# Designing a nanobody against an AlpA family phage regulatory protein

How can a binder cover greasy side chains without stranding the charges beside them? This site on a bacterial AlpA family phage regulatory protein poses that problem: strands bearing leucine, isoleucine and methionine lie among arginines, a glutamate and polar loops.

Target sequence: MRNRLLRSAVMDQRTPYKRERRRELEKLGLHPPRIMLSARCAVWLEQEVDRWQAALAAGCNESEVRELVGRMVAEREQGKTSA

Starting nanobody: QVQLQESGGGLVQAGGSLRLSCAASGNIYSYIRMGWYRQAPGKEREFVAGIDAVGRTSYADSVKGRFTISRDNAKNTVYLQMNSLKPEDTAVYYCAVRVILDEEELDYSPYWGQGTQVTVSS

This is the structural model for those sequences.
Amino acid sequence: MRNRLLRSAVMDQRTPYKRERRRELEKLGLHPPRIMLSARCAVWLEQEVDRWQAALAAGCNESEVRELVGRMVAEREQGKTSA
Amino acid sequence: QVQLQESGGGLVQAGGSLRLSCAASGNIYSYIRMGWYRQAPGKEREFVAGIDAVGRTSYADSVKGRFTISRDNAKNTVYLQMNSLKPEDTAVYYCAVRVILDEEELDYSPYWGQGTQVTVSS
């Protein structure tokens, strides 16, 4: 559960955004970035999606969301994935 | 169970080169990411380089242009080519991987190697 990966179909159910819009938001730094398991298989970290959804529910603006997503990326590189 | 075996460390003069290897053994279904970290005496462990399943790489600013990460998926091995080494690169280098072990479970598991010493003399 803590290290769970979500496929696109689950992301479709959990967010109001469709796949194309999610891809756009990822490029803008406003959505947790995907992890590629292969050239055609993308997944997302459930813990990051949970944090992102909480930030949106709390009314965070784009600057705050971009900062949150930036921290997620840094945590991945440092080998630190928040519980 | 996954075991990571680092090799290629040692003592080298400043300006020299070393190539680190990390071989993963065990039943691995898929990689998410493989990477190298280092810890110098008195400092926290820091990210050095990473490579994902599709070959995209990232590097710490301090090593860009000098270090190159690569991998061989057939051998489950990740490499770190370290060129133009400096005394400040002296550290224990750790291999780390994030993998999926079981096709039927979409969870990842992190694994760390035991570390290999790199010492760069002036």

All structures and binding effects here are computed, not measured, and may be mistaken. Numbering is sequential along each chain, rather than by an antibody scheme. Each design mutates the reference, the best nanobody so far, and is compared with it.

## Design 1

What follows from valine 54 to leucine, arginine 56 to leucine and serine 58 to arginine, in the binding loop CDR2?

Prediction: Predicted affinity is about unchanged, so the starting nanobody remains the reference. Leu54 covers target Met36 and Ser38 as valine does, while Leu56 finds no steady partner. Arg58 gains a salt bridge to target Glu77, perhaps offset by binder Ile32 losing its packing.

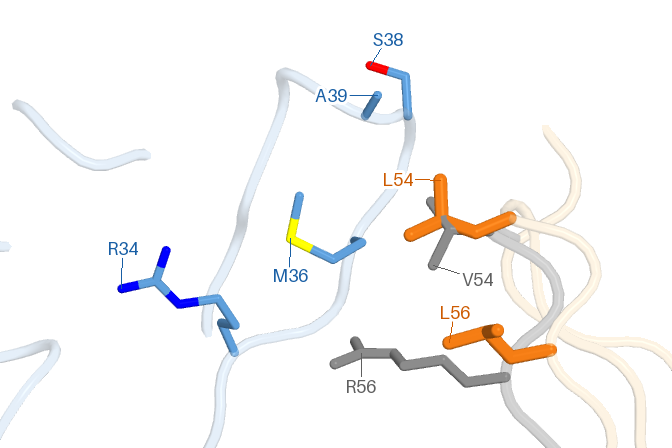
Valine 54 to leucine and arginine 56 to leucine near target Met36 and Ser38, with old side chains gray, new ones orange and target residues blue. Only one of the repeated predictions is pictured each time, with dashes for its possible hydrogen bonds; a bond that most other predictions lack is treated as absent in the text.

## Design 2

What about tyrosine 31 to phenylalanine in CDR1, with isoleucine 100 to leucine, aspartate 102 to proline and glutamate 103 to aspartate in CDR3?

Prediction: The combination is predicted to be harmful and is dropped. No reliable binding arrangement emerges. Of the replaced residues, only Ile100 steadily touches the target, at Leu5 and Leu37, though proline could also distort the loop.

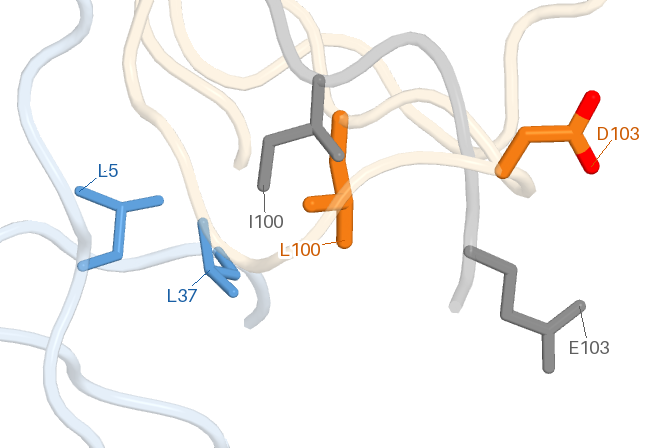
Isoleucine 100 to leucine and glutamate 103 to aspartate, with target Leu5 and Leu37.

## Design 3

How do aspartate 52 to phenylalanine in CDR2 and arginine 98 to methionine in CDR3 fare?

Prediction: This design is predicted to bind more weakly and is discarded. Methionine cannot reproduce Arg98's hydrogen bond to target Thr81, and Asp52 has no steady contact to lose. With the pose uncertain, neither mutation can be blamed individually.

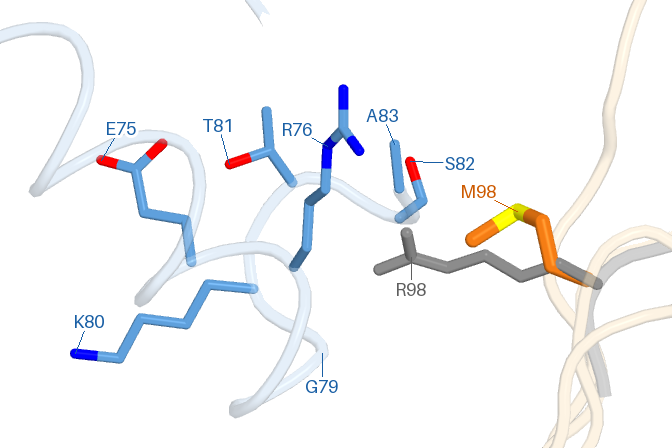
Arginine 98 to methionine near target Arg76 and Thr81.

## Design 4

What happens with serine 30 to methionine in CDR1 and serine 58 to lysine?

Prediction: The pair is predicted to be harmless but no better, leaving the reference unchanged. Met30 reaches target Leu37, and Lys58 forms a salt bridge with target Glu77, while binder Ile32 leaves target Ile35. Again, pairing with that exposed charge brings no evident net gain.

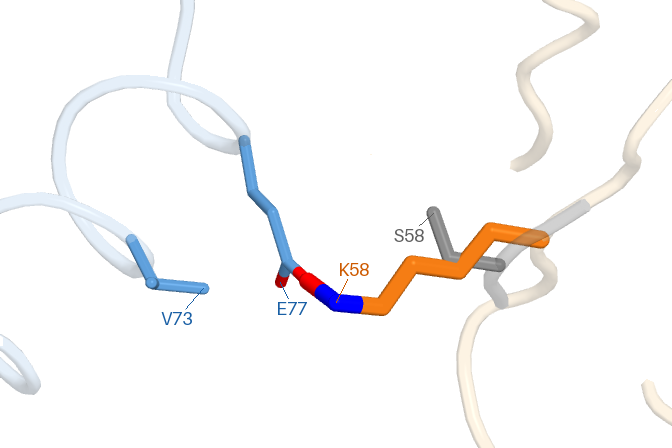
Serine 58 to lysine beside target Val73 and Glu77.

## Design 5

What comes of arginine 98 to methionine, tyrosine 108 to phenylalanine and proline 110 to asparagine, all in CDR3?

Prediction: Predicted affinity increases, making this the reference. Met98 trades the hydrogen bond to target Thr81 for packing against target Leu45. Phe108 also loses a bond to Thr81, but keeps its backbone bonds to target Asn3 and its packing on target Leu5 and Leu45. Asn110 hydrogen-bonds to target Ser82, and binder Asp107 gains a salt bridge to target Arg2. Together, the mutations may better match greasy and polar surfaces.

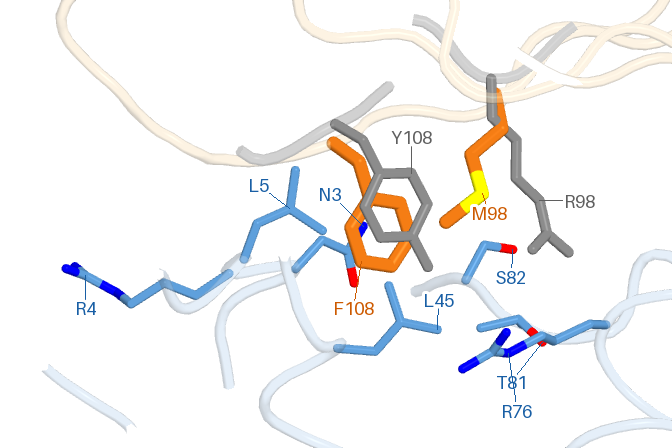
Tyrosine 108 to phenylalanine and arginine 98 to methionine around target Asn3, Leu5 and Leu45.

## Design 6

How does the nanobody respond to valine 54 to serine, serine 58 to lysine and methionine 98 to isoleucine?

Prediction: It is predicted to bind much more weakly, so none is kept. The complex cannot be modelled confidently. Serine offers target Met36 less greasy surface than valine, and branched isoleucine may fit target Leu45 less well than flexible methionine.

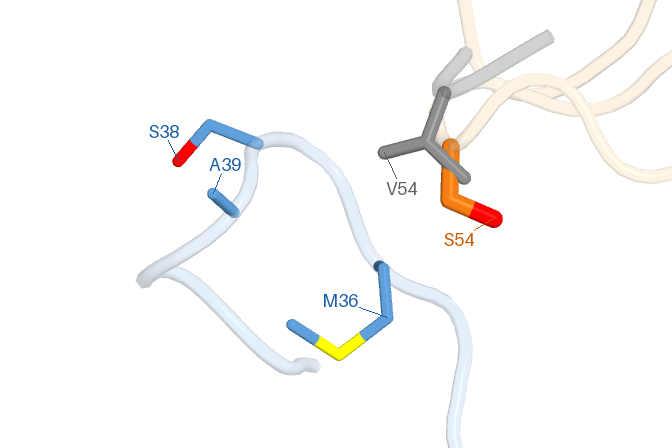
Valine 54 to serine near target Met36 and Ser38.

## Design 7

What is the effect of tyrosine 31 to proline and, in CDR3, glutamate 105 to threonine?

Prediction: The pair is predicted to be helpful and enters the reference. Position 31 still lacks steady contact, and Thr105 gives up a salt bridge to target Arg2, merely grazing target Arg4 and Leu5. Elsewhere contacts shift both ways, with binder Arg33 gaining a bond to the backbone of target Ala83. Altered loop shape may explain the gain.

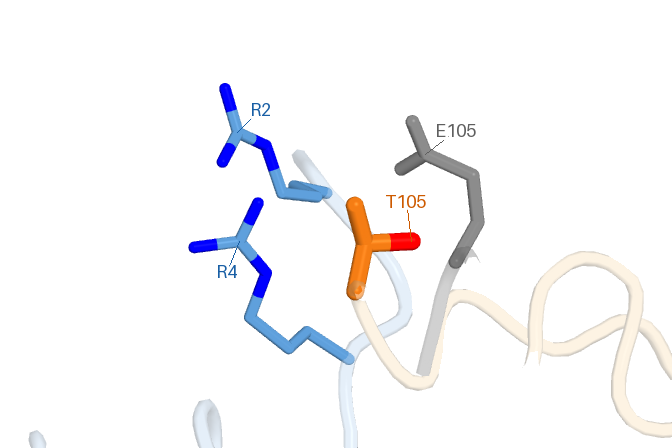
Glutamate 105 to threonine beside target Arg2 and Arg4.

## Design 8

What does aspartate 52 to phenylalanine do alone?

Prediction: Predicted affinity decreases sharply, and the reference stands. Aspartate brushes target Met36, but the ring finds no steady partner. Binder Arg33 switches from target Ala83 to target Arg76 and Glu77, and binder Tyr37 loses contacts, suggesting that the added bulk unsettles this interface.

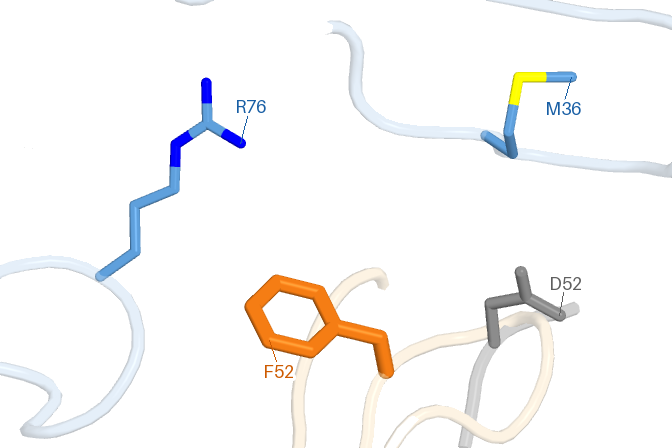
Aspartate 52 to phenylalanine with target Met36 and Arg76.

## Design 9

And isoleucine 28 to asparagine, in CDR1?

Prediction: The nanobody is predicted to bind more tightly and becomes the reference. Neither residue steadily touches the target, so contacts do not explain this. A polar side chain may simply suit the loop better.

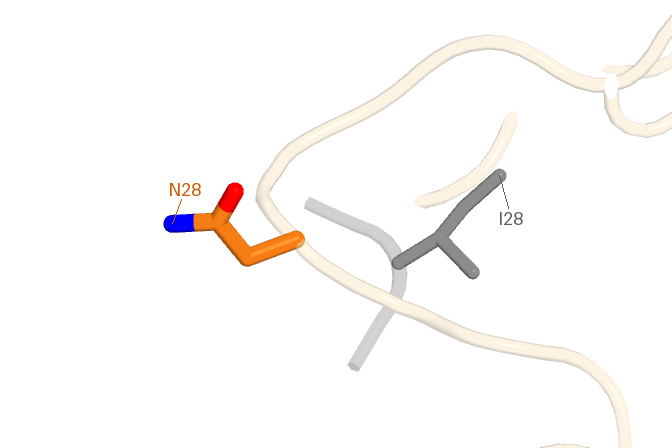
Isoleucine 28 to asparagine in superimposed binders, with no target residue near enough to draw.

## Design 10

How do arginine 56 to tyrosine and, in CDR3, valine 97 to phenylalanine and phenylalanine 108 to isoleucine fare?

Prediction: They are predicted to be very harmful together and are dropped. Neither new ring makes steady contact. Ile108 keeps the backbone bond to target Asn3 but loses target Arg4 and Leu45, plausibly because it is shorter than phenylalanine. Binder Asn110 also loses its bond to target Ala83.

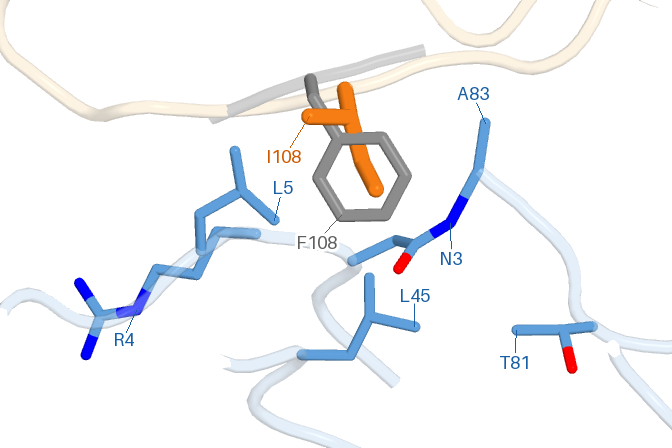
Phenylalanine 108 to isoleucine among target Asn3, Arg4, Leu5 and Leu45.

## Design 11

What results from aspartate 52 to phenylalanine, arginine 56 to serine, serine 58 to threonine and isoleucine 100 to tryptophan?

Prediction: Predicted affinity increases, and all four join the reference. Trp100 spans target Leu5 and Leu37, where isoleucine reaches only Leu5. Phe52 now packs against target Ile35 and Leu37, while Ser56 and Thr58 make no steady contact. The rings may cover this hydrophobic patch jointly. Given Design 8, Phe52 appears to depend on its surroundings.

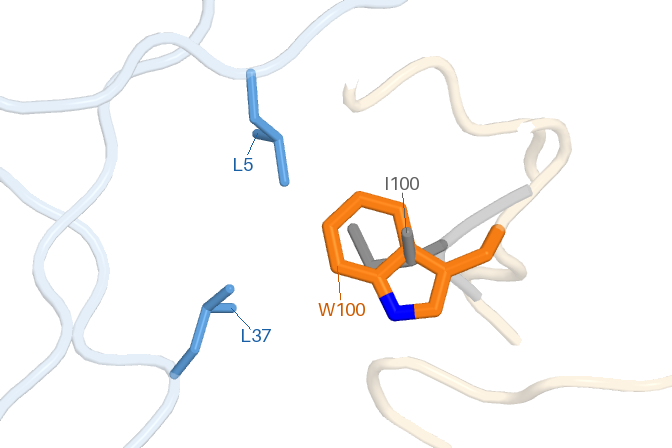
Isoleucine 100 to tryptophan against target Leu5 and Leu37.

## Design 12

What about alanine 96 to valine, methionine 98 to isoleucine and glutamate 104 to glutamine, all in CDR3?

Prediction: Binding is predicted to be much weaker, so the reference stays. No dependable pose is found. Met98 in the reference nestles against target Leu5, Ser82 and Ala83, which Ala96 also grazes. Branched replacements might crowd this spot.

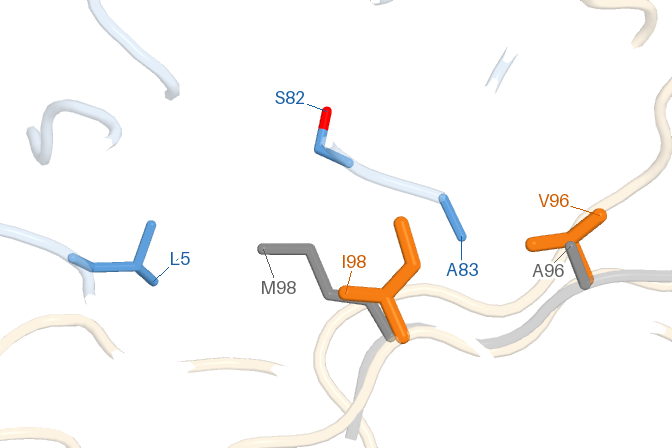
Methionine 98 to isoleucine and alanine 96 to valine, overlaid on the reference pose near target Leu5, Ser82 and Ala83.

## Design 13

What happens with methionine 98 to valine, threonine 105 to glutamine and phenylalanine 108 to serine?

Prediction: Predicted affinity decreases steeply, and the design is set aside. Its placement is uncertain, but shrinking both Met98 and Phe108 probably strips hydrophobic cover from target Leu5. Thr105 has little contact to lose.

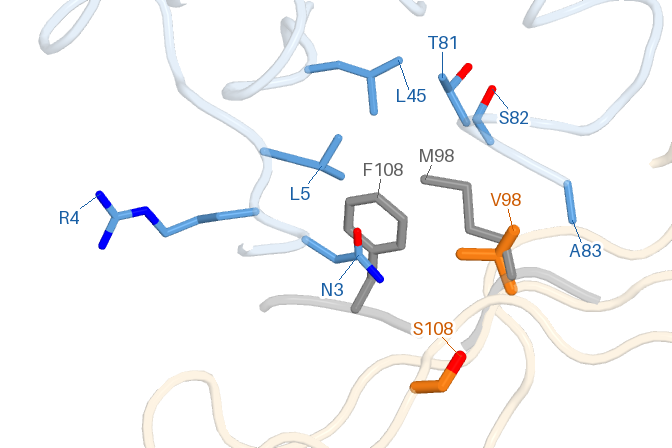
Phenylalanine 108 to serine and methionine 98 to valine, overlaid on the reference pose near target Leu5 and Leu45.

## Design 14

How do phenylalanine 52 to glutamine, leucine 106 to alanine, aspartate 107 to asparagine and phenylalanine 108 to tyrosine combine?

Prediction: The set is predicted to be strongly harmful and is not kept. The model settles on no clear pose. Glutamine removes the ring from target Ile35 and Leu37, while alanine is probably too short to reproduce Leu106's packing on target Leu5 and Arg7.

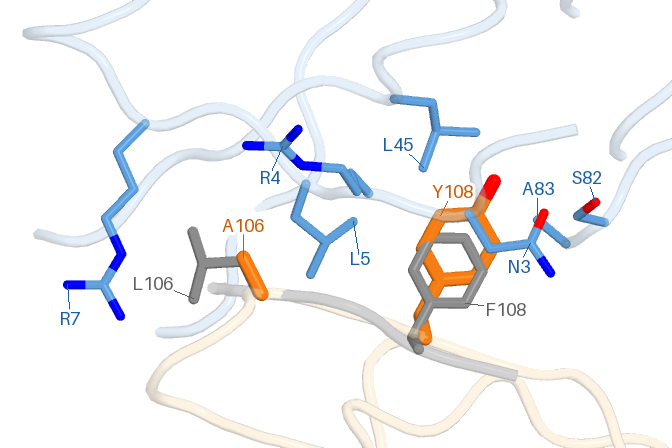
Phenylalanine 108 to tyrosine and leucine 106 to alanine near target Leu5, Arg7 and Leu45.

## Design 15

What follows from phenylalanine 52 to aspartate, valine 99 to alanine, phenylalanine 108 to tyrosine and asparagine 110 to tyrosine?

Prediction: This nanobody is predicted to bind far more weakly and is discarded. Its docking is unresolved. Asp52 and Tyr108 both occur in the starting interface, so neither is inherently incompatible. Tyr110 may be too bulky to preserve asparagine's bonds to the backbone of target Thr81 and Ala83.

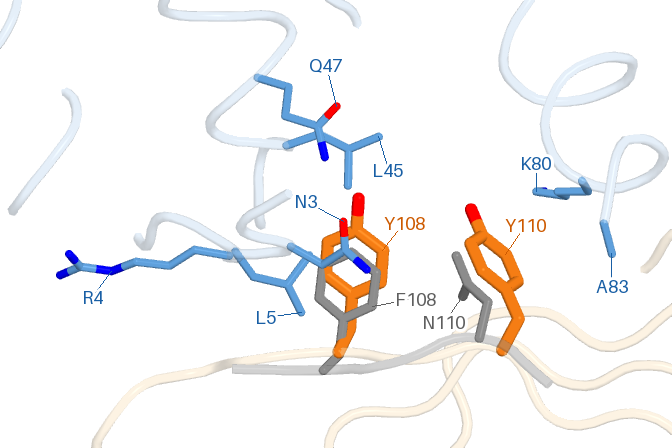
Phenylalanine 108 to tyrosine and asparagine 110 to tyrosine near target Asn3, Leu45 and Ala83.

## Design 16

What comes of leucine 106 to glutamine, phenylalanine 108 to tyrosine and asparagine 110 to leucine?

Prediction: Predicted affinity decreases greatly, and the reference holds. No trustworthy complex emerges. Glutamine puts a polar group where leucine covers target Leu5, while Leu110's side chain cannot hydrogen-bond to the target's tail. Either could contribute, as could the tyrosine.

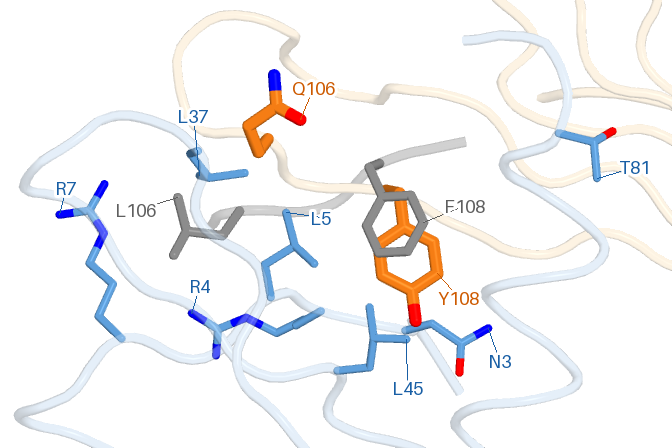
Phenylalanine 108 to tyrosine and leucine 106 to glutamine near target Leu5, Arg7 and Leu45.

## What the target wants

The best nanobody is Design 11, which also carries the mutations of Designs 5, 7 and 9. It has a confidently modelled interface and is predicted to bind far more tightly than the start.

Final sequence: QVQLQESGGGLVQAGGSLRLSCAASGNNYSPIRMGWYRQAPGKEREFVAGIFAVGSTTYADSVKGRFTISRDNAKNTVYLQMNSLKPEDTAVYYCAVMVWLDEETLDFSNYWGQGTQVTVSS

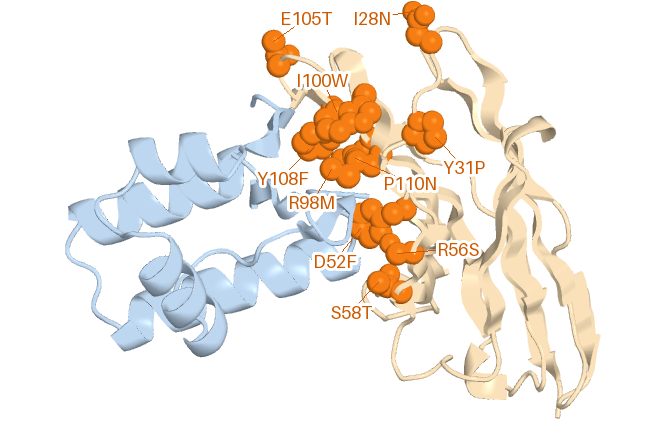
The final complex, with the target pale blue, the binder pale orange and side chains that differ from the start as orange spheres.

The predictions favor hydrophobic cover for the target's strands. Binder Met98, Trp100, Leu106 and Phe108 surround target Leu5, while binder Phe52 and Trp100 share target Leu37. Backbone hydrogen bonds tie binder Leu106 and Phe108 to target Leu5 and Asn3.

Toward the target's tail, they favor polar partners for its backbone: binder Arg33 and Asn110, with framework Tyr37 and Arg45. Binder Phe47 packs against target Glu77. Away from the interface, Asn28 is preferred to isoleucine.

They disfavor designs with branched residues at binder position 98, smaller residues at 108, alanine or glutamine at 106, or tyrosine or leucine at 110, although all these were tested alongside other mutations. An added salt bridge to target Glu77 shows no predicted advantage, and phenylalanine at 52 is favored only in the right company.